# A helical minibinder on a lettuce response regulator domain

The surface covered by the binder is formed by a helix, a nearby stretch of loop, and the edges of the elements around them. The helix displays a tyrosine and methionines among positively charged arginines, while the loop offers a proline, a glutamine and exposed backbone. This surface belongs to a response regulatory domain-containing protein from Lactuca, the lettuce genus, and the sequence shown may be just one domain of it. All structures and binding outcomes described here are computed predictions, not measurements.

Target: MTRLRAVVVDDQRGQLMYASRMLRTSSFEVIAAVESGEAALDFLGLTGENDVKVDVDLILTDHDMTGISGYELLLELKKSELSNVPVVILSADANEERVKKCMDGGALMFLEKPLQAKDVANVYNAIVE

Starting binder, 63 residues: MMTLKERLFALAREFYIKKYGEEEGGKAAEEFIRIMSDEEDKDVLLWAVNLMESKIRNGVKPQ

Predicted complex (target, then binder):
Amino acid sequence: MTRLRAVVVDDQRGQLMYASRMLRTSSFEVIAAVESGEAALDFLGLTGENDVKVDVDLILTDHDMTGISGYELLLELKKSELSNVPVVILSADANEERVKKCMDGGALMFLEKPLQAKDVANVYNAIVE
Amino acid sequence: MMTLKERLFALAREFYIKKYGEEEGGKAAEEFIRIMSDEEDKDVLLWAVNLMESKIRNGVKPQ
């Protein structure tokens, strides 16, 4: 059984726990669940403080976070050696301008909270196809 | 006189059924309930209640 490795990023603990549970009941292993974009960059070895790189197949991030936003995290990842790792943005509010901005920035998908099993299946298929 | 979990599940059913109709909304609500059924952390449950209340208040528009 081959599961894809996911990092979940959300500064609200309830959402972090819910998204992680939803991914784990599907085709993903959650290798990190972090509470900020900065912590995500640290875990991924992009801040220069960690020289161990982690294989990751998906970064699932909230849009509205304190510190760097999910959009800013997306842009940092696209400028990094992880530019090929799919990034999916989650938001409580999926207005058209926000969706367009994130998709133009290179997000794989923009999804509305709360995450549903059909969303997870769509993400998985987009990654493996 | 509902428990927090009972309120959450009622809200989830209301939201998803209004959004997707009885059949697909019922399926979505059931899945949400399954994921949350063994959750005991009050902060997580409160986050979920607040999310569902916000989505219902901000309008669910049938398609």

In the starting model, binder Phe32, Ile35, Met36 and Trp47 gather around target Tyr18. An acidic binder loop forms salt bridges with target Arg13 and Arg21, and binder Lys55 pairs with target Glu112. Each mutant is made from the incumbent, the best design up to that point, and compared with it.

1. E31W replaces a glutamate in the binder's second helix that rests against target Ala117. Modelled in complex with the target, the mutant is seemingly a weaker binder than the starting design. It has no reliable docked position, so no new contacts can be described. The large indole ring may be hard to accommodate where a flexible, charged side chain sat.

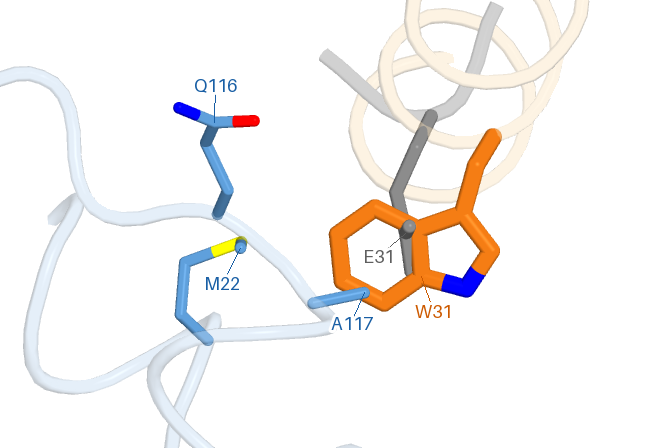
E31W near target Met22, Gln116 and Ala117, with the old side chain in gray, the new one in orange and target residues in blue. These views use one predicted model apiece and draw its polar contacts as dashes; some don't hold up in repeat predictions, and the text doesn't count them.

2. E31L puts leucine in place of the same glutamate beside target Ala117. On the prediction, this edit counts as a loss for binding. Again the model cannot place the binder with confidence. Leucine is smaller than tryptophan, which suggests that even moderate hydrophobic bulk suits this site poorly.

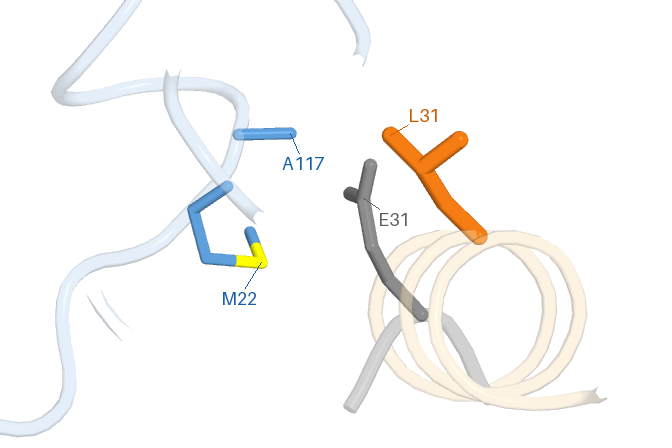
E31L with target Met22 and Ala117.

3. E31A cuts that glutamate, and its reach to target Ala117, back to a methyl group. After the edit, the binder is predicted to hold the target about as tightly as the incumbent does, and the starting design stays. Ala31 makes no lasting contact, while binder Tyr16 now meets target Gln116. The glutamate appears dispensable, so the earlier losses probably reflect the added hydrophobic bulk more than the missing charge.

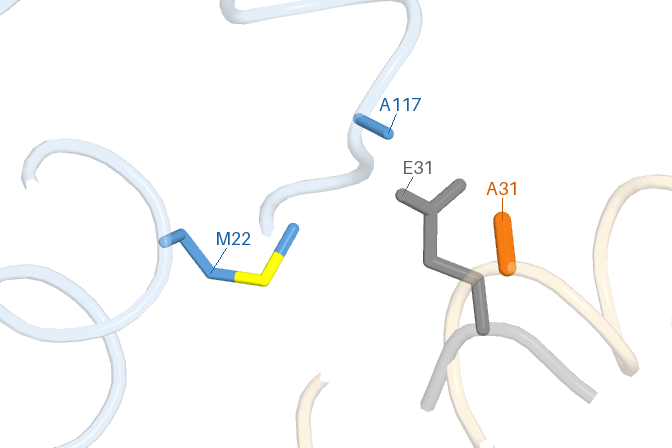
E31A with target Met22 and Ala117.

4. W47Y changes a tryptophan in the binder's third helix that lies against target Gly14, Gln15 and Tyr18. Carrying it, the binder is greatly improved in predicted binding, and this mutant becomes the incumbent. Tyr47 keeps the same partners, but contacts change elsewhere. Binder Phe15 gains target Pro114, binder Tyr16 gains target Gln116, and binder Val44 gains target Tyr18, while binder Glu31 leaves target Ala117. A slimmer ring plausibly lets the whole binder settle more closely against the target.

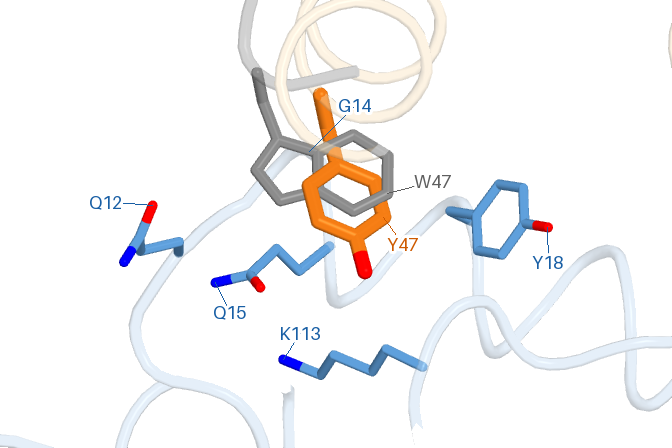
W47Y among target Gln12, Gly14, Gln15, Tyr18 and Lys113.

5. A28G removes a methyl group in the binder's second helix that only grazes target Gln116. Versus the incumbent, the mutant is predicted to bind far worse. Gly28 has no persistent partner, and binder Tyr20 loses a hydrogen bond to target Lys118. New contacts, binder Glu31 with target Ala117 and binder Lys55 with target Pro114, do not compensate. Glycine favors helices much less than alanine, so the cost may lie in a loosened scaffold.

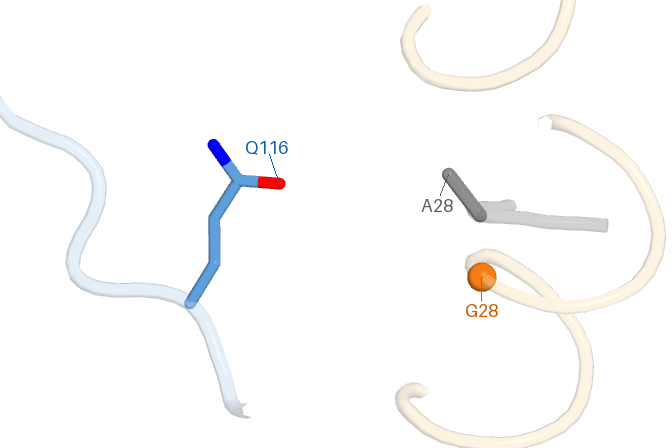
A28G beside target Gln116.

6. V44P alters a valine early in the binder's third helix, in contact with target Met17 and Tyr18. Modelling suggests that the binder loses affinity, and the edit is dropped. Pro44 retains both partners, and there are even additions: binder Tyr20 leans on target Gln116 and Lys118, and binder Met52 on target Pro114. These contacts do not explain the loss. Proline's rigid backbone and missing amide hydrogen may strain the helix.

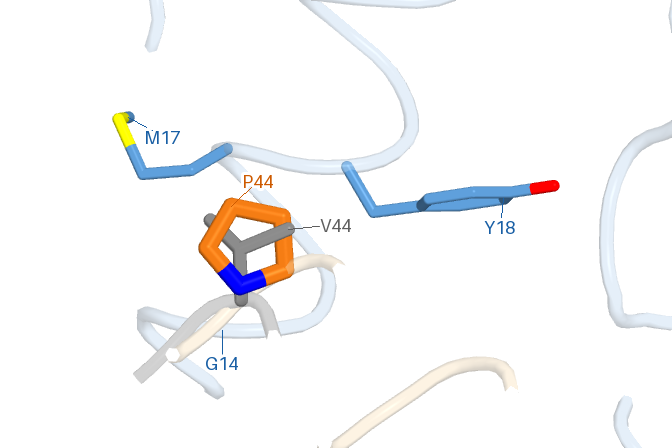
V44P with target Gly14, Met17 and Tyr18.

7. F15E exchanges a phenylalanine in the binder's first helix, seated on target Pro114, for an acid. The modelled mutant is seemingly a much weaker binder. No dependable arrangement of the complex emerges. Aromatic rings pack well against proline, whereas a carboxylate would probably give up water here without finding a partner.

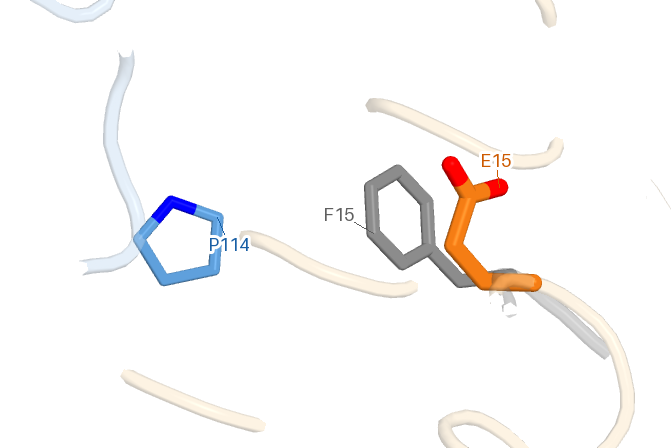
F15E beside target Pro114.

8. F15Q replaces the same ring on target Pro114 with a neutral amide. This edit ranks as a heavy loss for predicted binding, and the docking is again uncertain. Because the uncharged side chain also fares badly, negative charge alone is an unlikely explanation. The position seems to need the nonpolar surface that phenylalanine supplies.

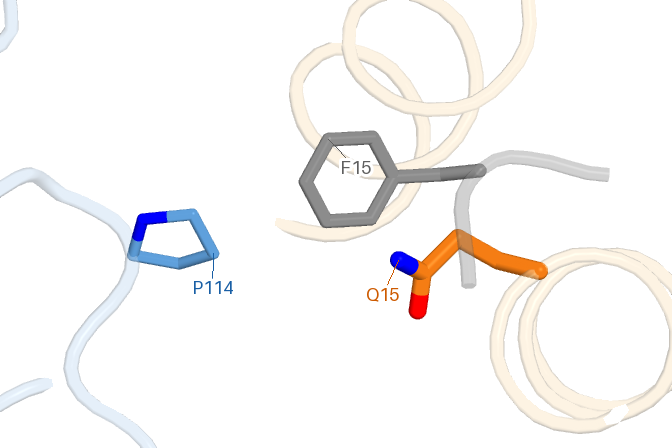
F15Q beside target Pro114.

9. K27A shortens a lysine in the binder's second helix that has no regular contact with the target. After the edit, the binder is expected to hold on more tightly than the incumbent does, and the mutant, W47Y+K27A, takes its place. Ala27 also stays clear of the target, but binder Met36 now reaches target Arg21. The effect is presumably indirect: alanine may steady the helix, or removing a positive charge may ease the approach to a basic surface.

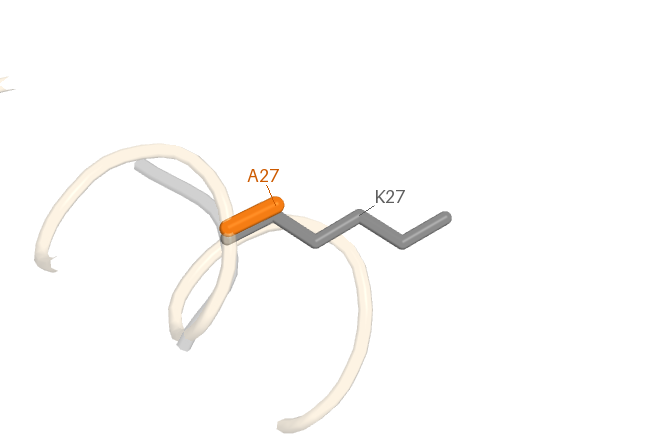
K27A, with no target residue near enough to be drawn.

10. M36Q changes a methionine in the binder's second helix that lies against target Tyr18 and Arg21. Carrying it, the binder is severely impaired in predicted binding. Gln36 still touches target Tyr18 but loses Arg21, and binder Glu31 returns to target Ala117. The two side chains are similar in length, so polarity is the likely problem. A thioether suits an aromatic ring and the hydrocarbon stem of arginine better than an amide does.

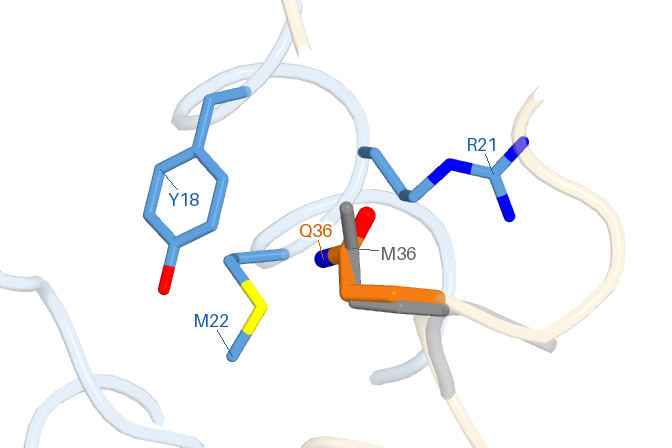
M36Q with target Tyr18, Arg21 and Met22.

11. I35E replaces a binder isoleucine that nestles against target Arg21, Met22 and Thr25 and shares a backbone hydrogen bond with Arg21. Versus the incumbent, the mutant is computed to bind far worse. The model finds no trustworthy placement for it. An acid near arginine might look attractive, but here it probably removes hydrophobic packing and forces a charge against the target's methionine.

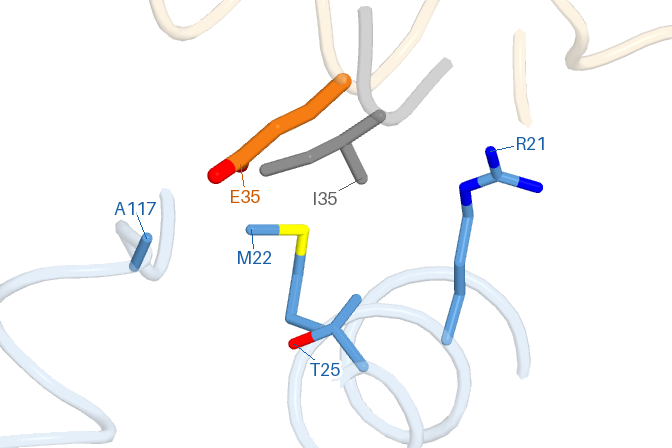
I35E with target Arg21, Met22, Thr25 and Ala117.

12. E39W substitutes a glutamate in the binder's acidic loop that both lies along target Arg21 and forms a salt bridge with it. Modelling indicates a large loss of affinity. Trp39 lies on target Met17 and Tyr18 instead, and the binder shifts. Binder Glu31, Ile35 and Asp43 pick up target Met22, Tyr18 and Met17, respectively, while binder Phe15, Tyr16 and Tyr20 lose their contacts with target Pro114, Gln116 and Lys118. The new packing seems a poor trade for the salt bridge and the first helix's contacts.

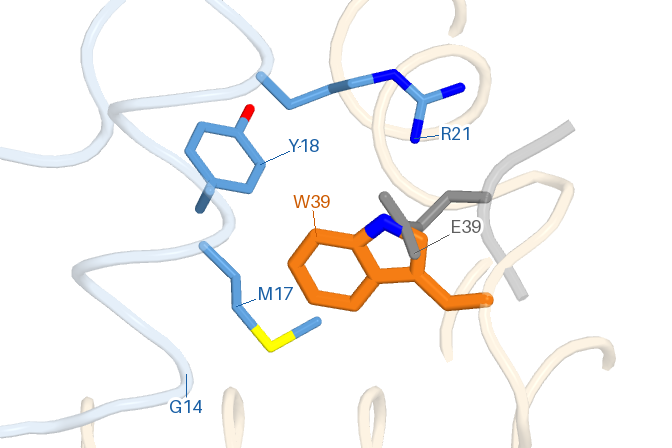
E39W with target Gly14, Met17, Tyr18 and Arg21.

13. E39I puts a compact hydrophobic residue in place of the same partner of target Arg21. In the model, the mutant is seemingly a far weaker binder, with no well-defined bound position. Tryptophan's size is therefore unlikely to be the whole story, since both replacements remove the charge that pairs with the arginine.

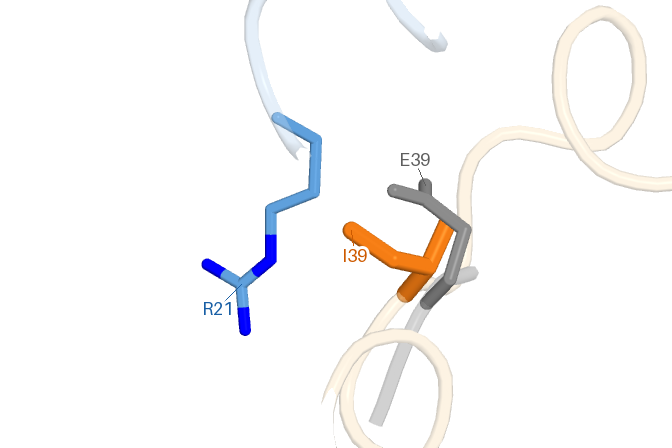
E39I beside target Arg21.

14. Y47H exchanges the binder tyrosine lying on target Gly14, Gln15 and Tyr18 for a smaller ring. The prediction marks this edit as a major loss for binding. His47 keeps the same neighbours and binder Lys55 gains target Pro114, so the pattern of contacts offers no explanation. Histidine may be too small or polar for a site where tryptophan seems too large, leaving tyrosine the best fit of those tried.

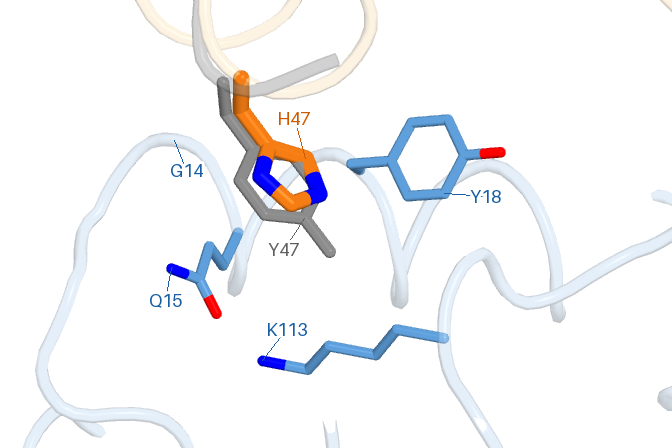
Y47H with target Gly14, Gln15, Tyr18 and Lys113.

15. A48L enlarges an alanine in the binder's third helix that makes no sustained contact with the target. After the edit, the binder is predicted to hold on far more tightly than the incumbent does, and the edit is carried forward with W47Y and K27A. Leu48 reaches target Tyr18, and binder Lys55 adds target Pro114. Binder Ile35 no longer packs against target Arg21 or Thr25, and binder Glu39 stops packing against Arg21 but keeps its salt bridge. Leucine probably fills spare room beside the target's tyrosine, extending the hydrophobic enclosure around it.

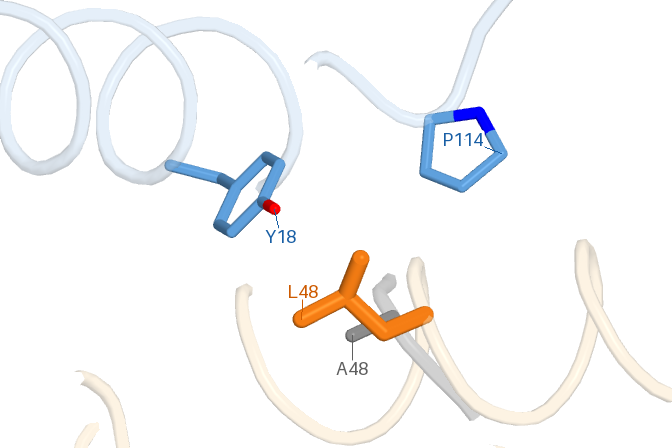
A48L with target Tyr18 and Pro114.

16. E39M replaces the loop glutamate, now linked to target Arg21 by its salt bridge alone. Carrying methionine, the binder is strongly impaired in predicted binding and cannot be docked with any certainty. Methionine offers similar reach and flexibility without the charge. Together with the tryptophan and isoleucine mutants, it points to the ion pair as what this position needs.

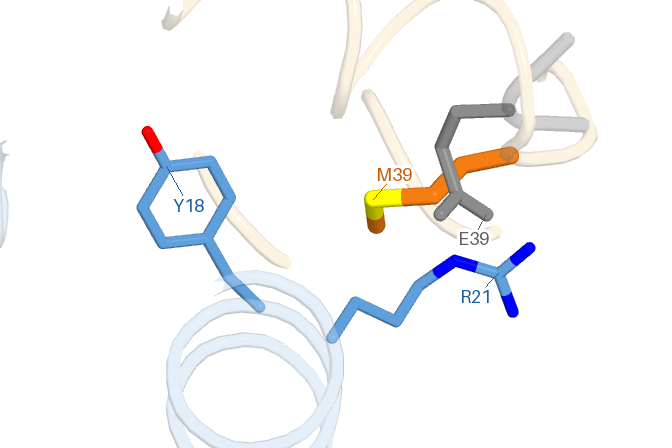
E39M with target Tyr18 and Arg21.

17. F15E is tried in the background containing Leu48, where binder Phe15 still sits on target Pro114. Versus the incumbent, the mutant is expected to bind far worse. Glu15 finds no stable partner, and binder Lys55 loses its hydrogen bond to the backbone of target Ala92. The extra packing at target Tyr18 apparently cannot make up for removing the ring from the proline.

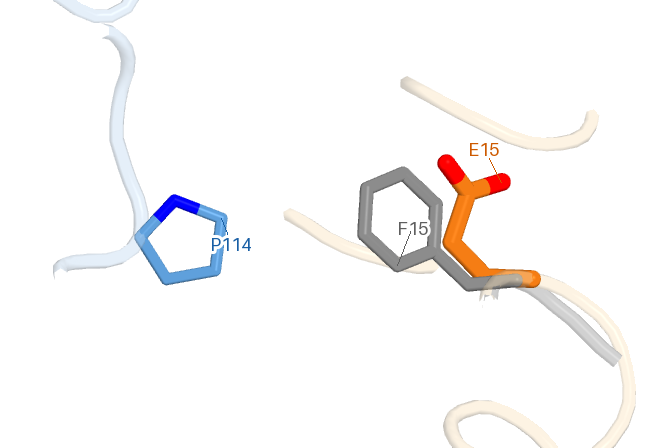
F15E beside target Pro114, in the binder carrying Leu48.

The best design overall is W47Y+K27A+A48L. It is predicted to bind far better than the starting design, and its interface is modelled with confidence.

Final binder: MMTLKERLFALAREFYIKKYGEEEGGAAAEEFIRIMSDEEDKDVLLYLVNLMESKIRNGVKPQ

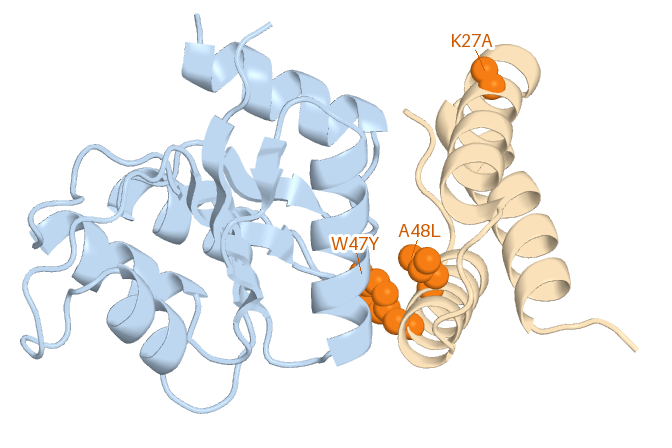
The whole final complex, with the target in pale blue, the binder in pale orange and the side chains that differ from the start as orange spheres.

The predictions favor a hydrophobic enclosure around target Tyr18, built from binder Phe32, Met36, Val44, Tyr47 and Leu48, with Ile35 alongside on target Met22. Tyrosine is preferred to tryptophan or histidine at binder position 47, and leucine to alanine at 48. A second nonpolar contact, at target Pro114, calls for phenylalanine at binder position 15, with Leu51 beside it.

Around this core, the models favor complementary charges and hydrogen bonds. Binder Asp38 and Glu39 pair with target Arg21, binder Asp41 and Asp43 with target Arg13, and binder Lys55 with target Glu112, while binder Tyr20 bonds to target Gln116 and Lys118. Of these, only Glu39 is tested by mutation, and every replacement is costly. In the binder, the predictions favor alanine at 27 and 28, and they argue against polar residues at 15, 35 and 36, hydrophobic residues at 39, hydrophobic bulk at 31, glycine at 28 and proline at 44.